User: The target is an SMI1/KNR4 family protein from Pseudoteredinibacter.

Target sequence: MALNEDFEEVLEALQEIAERVPVPLDLPEHDDLVDIEEAILLPIPPIYRDFLLHASDLIIGSLEPATAADPSSHSYLADMAPEAWQRGLSRELLPICPCPEGYYAVNQDDEIVLWHFDGNTEEAAESIWHWARDIWANS

Starting minibinder: MSREELYKLIYRYIRRHVKSDENDKLAEAYYEFMKENGWLNGETLEDVKELILEAKAQFRREKAAQ

The predicted pose of the binder on its target:
Amino acid sequence: MALNEDFEEVLEALQEIAERVPVPLDLPEHDDLVDIEEAILLPIPPIYRDFLLHASDLIIGSLEPATAADPSSHSYLADMAPEAWQRGLSRELLPICPCPEGYYAVNQDDEIVLWHFDGNTEEAAESIWHWARDIWANS
Amino acid sequence: MSREELYKLIYRYIRRHVKSDENDKLAEAYYEFMKENGWLNGETLEDVKELILEAKAQFRREKAAQ
């Protein structure tokens, strides 16, 4: 599905504030996402998939969300998800970004929660693009 | 840019882009990037290469500890 116009505006804003890098990071291809889904046995929700495909090459602020192009990356989603689940995140949630309190994670409706290591969960954003605009961009 | 600040920038990048095996090419790219941005404070290409090697070594140590 083509990226939503509102999300395209968020992407452009993120790109304007992202750190400049000497060699561009790679974005994943669809087959990279299939490989991840096969490894973790959980589908990547559609809006999170769009974020990975379009914005996971960006370096912004202090938060480091998941990436999907390089299995050796410290942020590779297929490694992040089992780690988060081992620490107590529900297996029905997919992490999008670690933070000091716990993990930001997406449910199967593409909504973002903040799961705290102490076990509490709170709503964080309507979608990963709202999270990126309101939380990541300000991190 | 201070040497400490430069190292932190390199380390953040290295953690995400580990698959590069061409240290000399990466060092040249970083050196030219820093020069374009006016961030060099006497660093040579060899200094940048040393920072990259230190950053990769640090990442390998941290990954091995997990």

All structures and outcomes here come from computation, so better and worse refer to predictions rather than measured affinities.

Claim: the Y30K variant is a better binder than the starting design. Agree or disagree?

Advisor: Disagree; it is predicted to bind worse. Y30, on the binder's second helix, rests against target P22, and with lysine there the model cannot place the binder reliably. A flexible, charged side chain is probably a poor partner for proline's nonpolar ring. The starting design remains the running best.

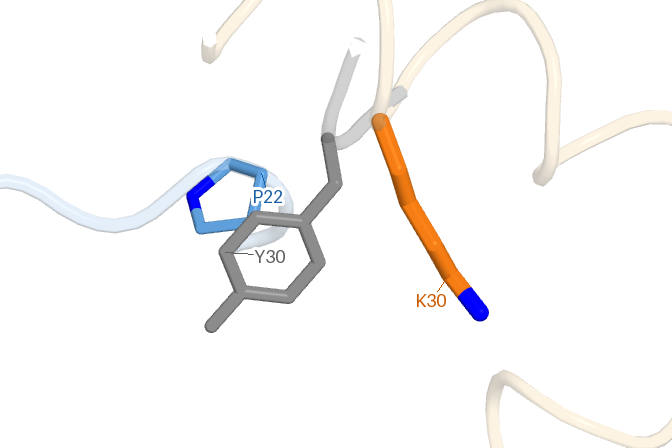
Y30K near target P22, with the variant laid onto the earlier pose, the old side chain gray, the new one orange and target residues blue. Only one of the repeated predictions is pictured each time, with dashes for its possible hydrogen bonds; the discussion ignores those that don't recur across predictions.

User: Assess whether the Y30F variant is likely to gain or lose affinity for the target.

Advisor: Likely to gain affinity. Phenylalanine keeps the contact with target P22, although binder R15 loses a backbone hydrogen bond to target H74. The edit removes only the hydroxyl, which suggests that this nonpolar spot suits a plain aromatic ring. Y30F is carried forward as the running best.

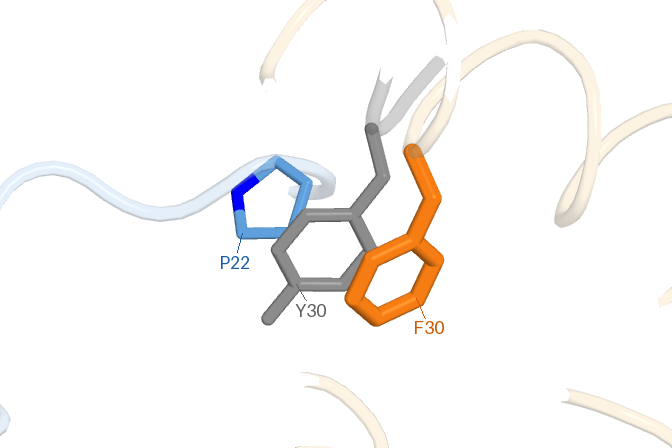
Y30F beside target P22.

User: Were the binder to carry F33W, how would it fare relative to the running best?

Advisor: Likely worse. F33, also on the second helix, lies across target R20, V21 and P22, whereas tryptophan reaches only P22. Binder R15 regains its backbone bond to target H74, but binder Y13, R16 and K63 lose contacts with target P22, I59 and S72, respectively. The larger ring may fit this stretch poorly and shift the binder. F33 stays.

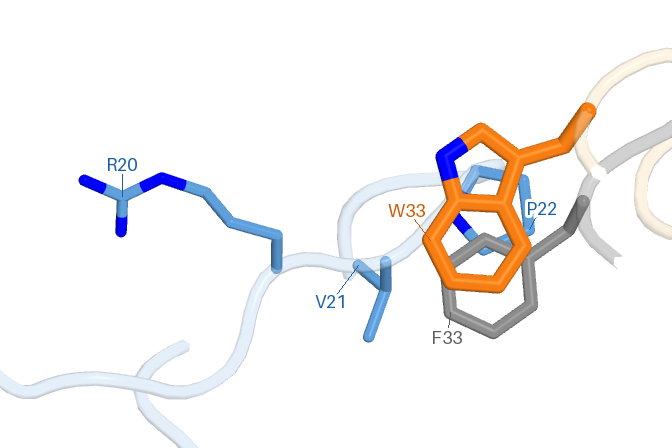
F33W with target R20, V21 and P22.

User: Is R12E a gain-of-affinity substitution?

Advisor: No, predicted affinity is about unchanged. R12, on the binder's first helix, forms a salt bridge with target E19, and glutamate finds no lasting partner. Meanwhile, binder R16 gains a salt bridge with target E64, and binder V18 and K19 gain hydrogen bonds to target D70 and A69. These may offset the loss, so the tie does not show that arginine contributes nothing. The running best keeps R12.

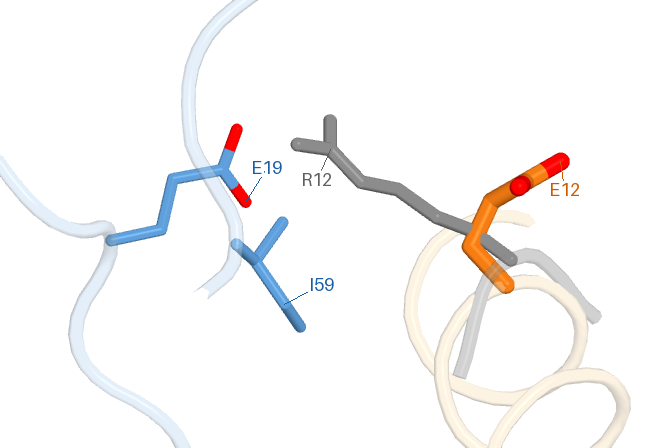
R12E with target E19 and I59.

User: I'm tempted to drop K19P from the panel. Would that mean missing a better binder?

Advisor: No, drop it; predicted binding declines. K19, in the loop after the binder's first helix, pairs with target D26, while proline makes no persistent contact. Binder V18 gains a backbone bond to target D70, but binder Y13 loses target P22 and binder K63 loses its bond to target S72. Proline restricts the backbone and lacks an amide hydrogen, so it may force an awkward shape on the loop.

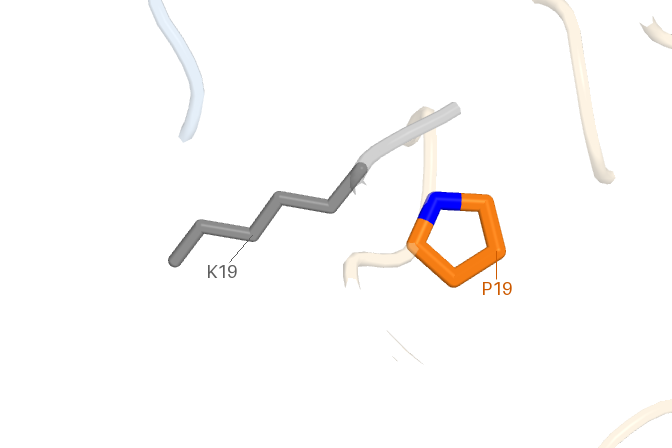
K19P, with the old binder laid onto the new pose and no target residue near enough to draw.

User: Claim: the R16A variant is a better binder than the running best. Agree or disagree?

Advisor: Disagree; it is predicted to bind far worse. R16, on the first helix, leans against target I59, and its backbone hydrogen-bonds to target S73. With alanine, no dependable bound arrangement emerges. A methyl group presumably leaves too much space unfilled, which points to a need for a substantial side chain here. The edit is discarded.

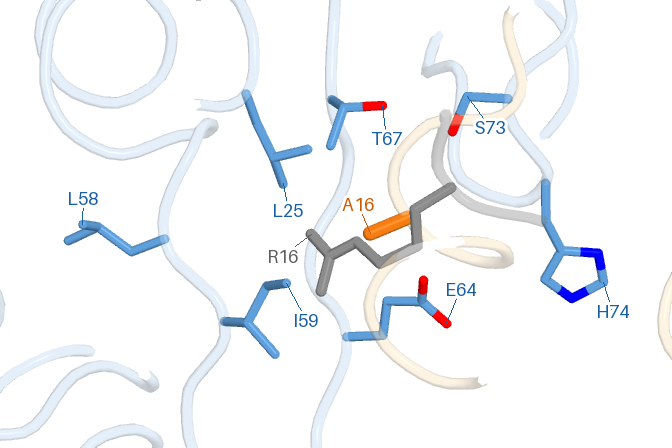
R16A among target L25, L58, I59, E64, T67, S73 and H74.

User: Assess whether the R15Q variant is likely to gain or lose affinity.

Advisor: Likely to lose affinity. R15, on the first helix, forms a salt bridge with target E64, lies against target H74 and shares a backbone hydrogen bond with it. Glutamine preserves the H74 contacts but cannot make the salt bridge. Binder R16 picks up E64 instead, while binder Y13 and K63 lose their contacts with target P22 and S72. Positive charge at position 15 itself seems to matter, and R15 stays.

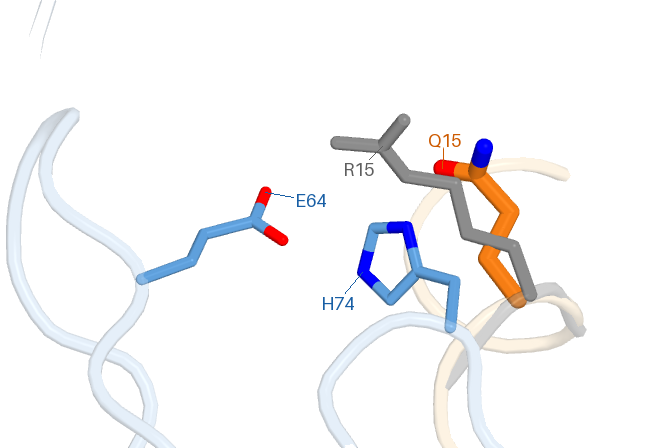
R15Q with target E64 and H74.

User: How would a binder carrying F30L fare against the target?

Advisor: Likely worse than the running best. Leucine still touches target P22, but contacts shift elsewhere. Binder R15 loses its packing and backbone bond with target H74, binder H17 moves from target L25 to V23, and binder R16 and K19 pick up target L25 and S72. Being nonpolar is apparently not enough at position 30, where a flat ring may seat the binder better against the proline. F30 is retained.

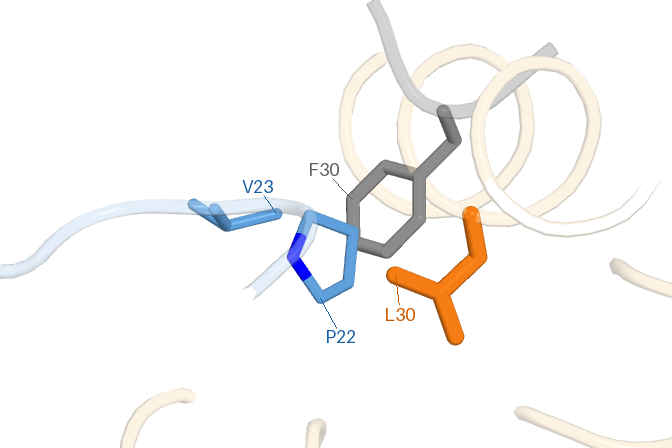
F30L with target P22 and V23.

User: Is K19G a gain-of-affinity substitution?

Advisor: Yes, predicted affinity improves. The loop gives up its salt bridge with target D26, and glycine only grazes target S72. Binder R16 gains contact with target L25 and a salt bridge with E64, though it loses its backbone bond to S73. Binder R15 trades its earlier contacts with target H74 for a different backbone hydrogen bond.

Since proline and glycine both remove the charge yet have opposite outcomes, backbone freedom is a plausible explanation. K19G joins Y30F in the running best.

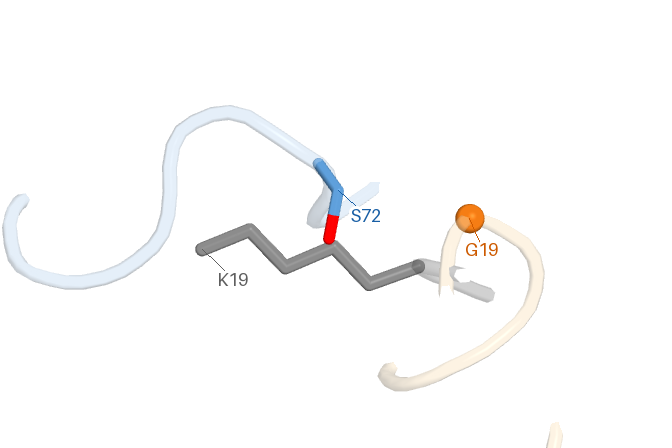
K19G near target S72, with the old binder laid onto the new pose.

User: I'm tempted to skip R12S. Would I be missing a better binder?

Advisor: No; predicted binding falls sharply. In the running best, R12 both pairs with target E19 and hydrogen-bonds to the backbone of target G61. Short serine holds neither, and binder Y13 also loses its hydrogen bond to E19. Glutamate was tolerated here, but in a design that still had K19, and with new contacts forming elsewhere. No such compensation appears for serine, which may explain the difference. R12 stays.

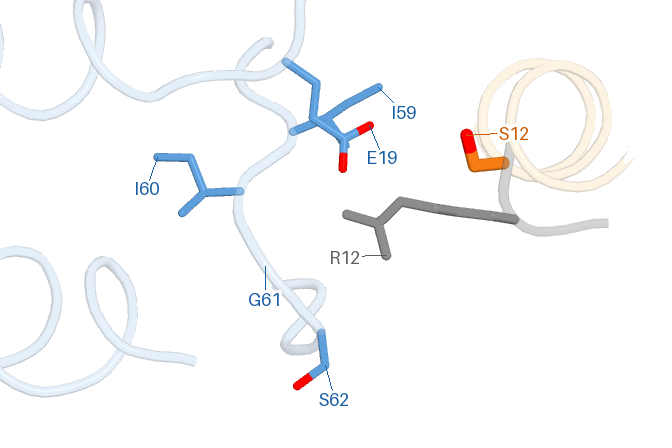
R12S with target E19, I59, I60, G61 and S62.

User: Claim: R15Y makes a better binder than the running best. Agree or disagree?

Advisor: Disagree; the prediction is much worse. Tyrosine lies against target E64 and H74, but the salt bridge to E64 and the backbone hydrogen bond to H74 are gone. Binder Y13 gains some packing with target E19, evidently too little to help. As with glutamine, a neutral residue seems unable to replace the positive charge, and the rigid ring may add a problem of fit. R15 is kept.

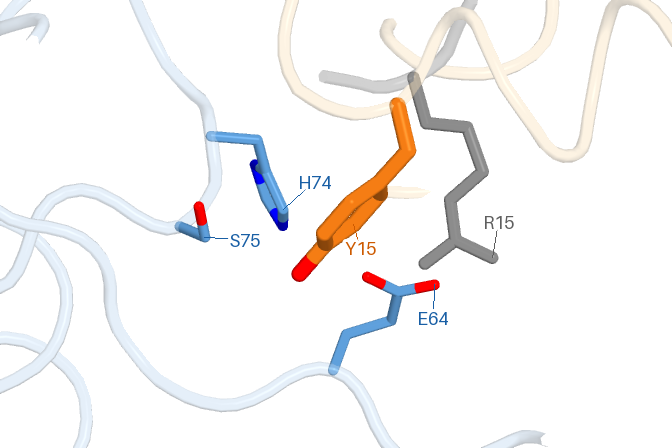
R15Y with target E64, H74 and S75.

User: Assess whether R16Y is likely to gain or lose affinity.

Advisor: Likely to gain, and by a large margin. R16 lies along target L25, I59 and E64 and forms a salt bridge with E64. Tyrosine gives up E64, keeps L25 and I59, and adds target H74. Binder Y13 now reaches target I59, and binder R15 makes further hydrogen bonds with H74.

A broad ring probably fills this largely nonpolar site better than arginine, while R15 continues to supply the charge for E64. The running best now carries R16Y, K19G and Y30F.

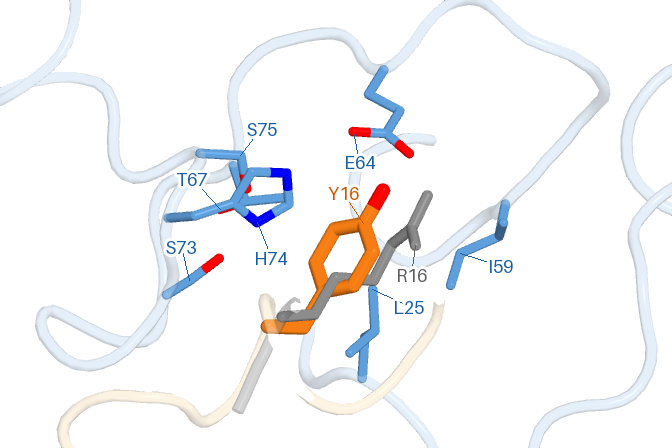
R16Y among target L25, I59, E64, T67, S73, H74 and S75.

User: Were the binder to carry R12K, how would it fare?

Advisor: Likely worse than the running best. Lysine keeps the salt bridge with target E19 but misses the backbone of target G61. Binder Y13 gains packing with E19, while binder V18 and G19 lose the backbone hydrogen bonds they now make with target S72. Charge alone appears insufficient: arginine's longer, branched end can serve both E19 and G61. R12 remains.

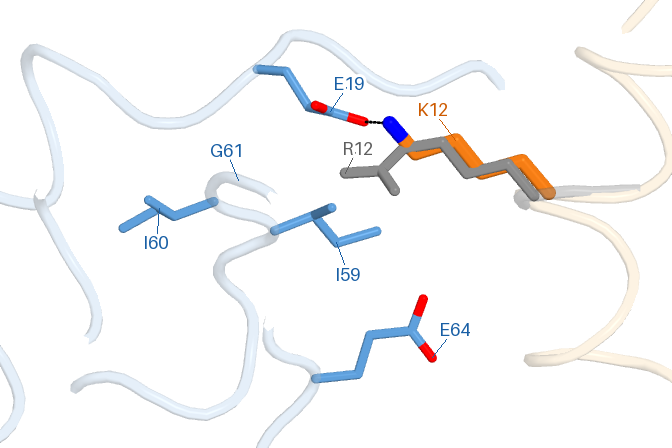
R12K with target E19, I59, I60, G61 and E64.

User: Is R15K a gain-of-affinity substitution?

Advisor: No, computed affinity stays about level. Lysine preserves the salt bridge with target E64, along with the packing and backbone bonds at target H74, and gives up only a further hydrogen bond to H74. Set beside glutamine and tyrosine, this suggests that position 15 needs a long, positive side chain, with either kind serving. The running best keeps R15.

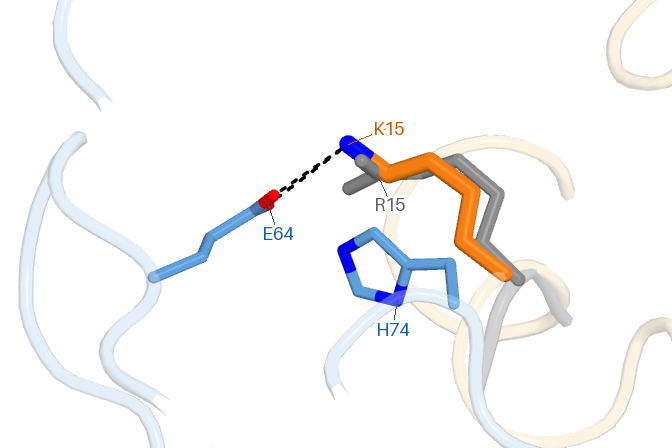
R15K with target E64 and H74.

User: I'm tempted to leave F59Y out of the panel. Would that cost me a better binder?

Advisor: No, it is predicted to bind about the same. Binder F59, on the third helix, sits against target H74, and tyrosine does likewise. The added hydroxyl finds no new partner on the target, so the shared ring probably does the work. The edit is not carried forward.

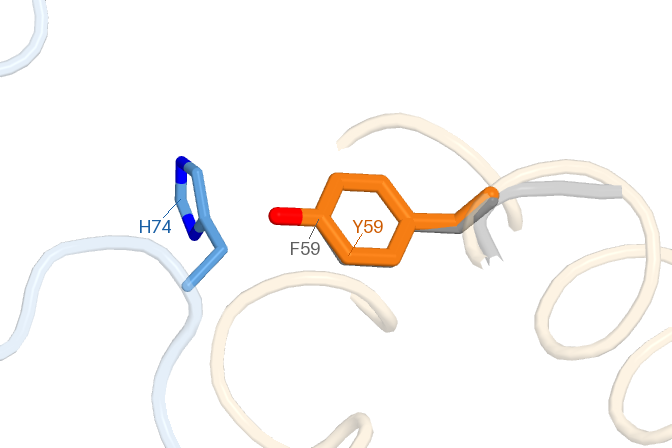
F59Y beside target H74.

User: Claim: the Y16H variant binds better than the running best. Agree or disagree?

Advisor: Disagree; it is expected to bind worse. Histidine keeps target L25 and H74 and adds hydrogen bonds to S73 and H74, but it no longer reaches target I59. Binder R15 loses a backbone bond to H74. The backbone pairing of binder V18 and G19 with target S72 also goes, although G19 forms a different bond to S72 and binder L26 meets target V23. Filling the nonpolar space near I59 seems to be worth more than the smaller ring's hydrogen bonds. Y16 stays.

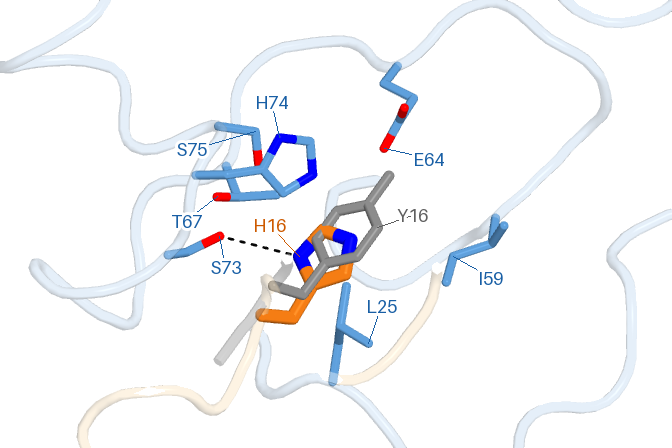
Y16H among target L25, I59, E64, T67, S73, H74 and S75.

User: Assess whether Y13N is likely to gain or lose affinity.

Advisor: Likely to lose it. Y13, on the first helix, hydrogen-bonds to target E19 and contacts target V21, P22 and I59. Asparagine keeps V21 and P22 and both touches V23 and bonds to its backbone, but loses E19 and I59. Binder H17 and L26 gain contacts with V23, and binder Y16 with target T67. However, the loop's backbone pairing with target S72 disappears, as does a hydrogen bond from binder R15 to target H74. The shorter side chain may draw the binder toward V23 at the expense of these other contacts. Y13 is retained.

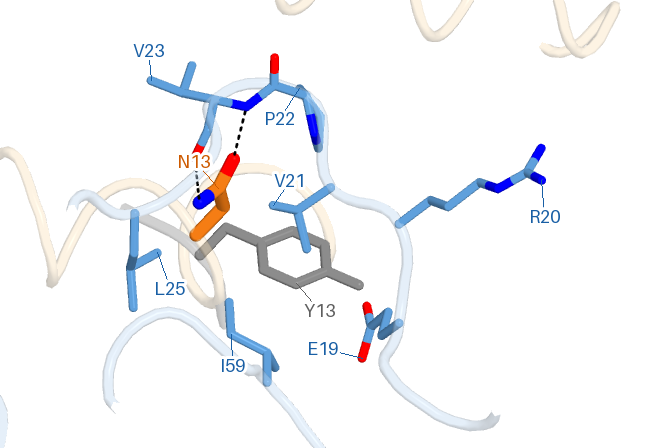
Y13N with target E19, R20, V21, P22, V23, L25 and I59.

User: With N41S, how would the binder fare relative to the running best?

Advisor: Likely on par. Position 41 lies in a binder loop, where neither asparagine nor serine keeps any contact with the target. Exchanging small polar residues there would be expected to matter little, and N41 stays.

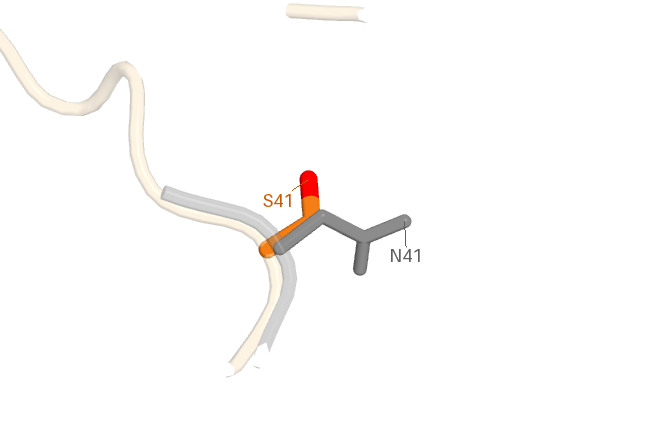
N41S, with no target residue near enough to draw.

User: Which design is best overall?

Advisor: The one carrying R16Y/K19G/Y30F. It is predicted to bind far better than the starting design, and its interface is modelled with confidence.

Final sequence: MSREELYKLIYRYIRYHVGSDENDKLAEAFYEFMKENGWLNGETLEDVKELILEAKAQFRREKAAQ

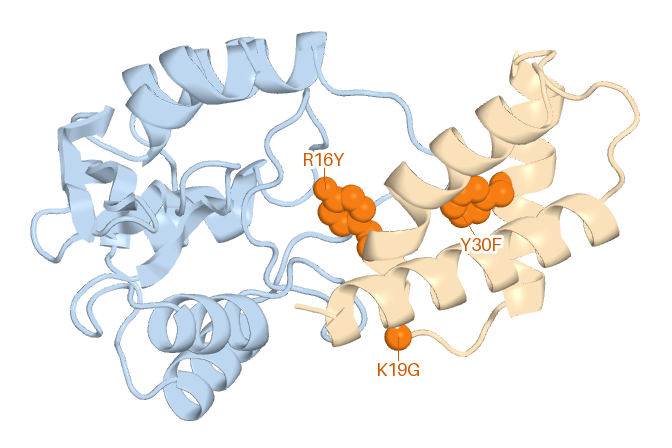
The whole final complex, with the target pale blue, the binder pale orange and the side chains that differ from the start shown as orange spheres.

User: What does this target want from a binder?

Advisor: The predictions favor aromatic rings over the target's nonpolar loop residues, with positive charges placed at its glutamates. Binder Y16, the edit with the largest predicted gain, covers target L25, I59 and H74, while binder Y13 spans target E19, V21, P22 and I59. Phenylalanine is preferred at binder positions 30 and 33, around target P22, and either phenylalanine or tyrosine suits position 59 against target H74.

Binder position 15 favors arginine or lysine for target E64. In the later designs, position 12 favors arginine, which reaches both target E19 and G61. Glycine is favored at position 19, where the final binder's loop pairs its backbone with target S72.

The predictions argue against smaller side chains at 13 and 16, neutral ones at 15, serine or lysine at 12, proline at 19, lysine or leucine at 30, and tryptophan at 33.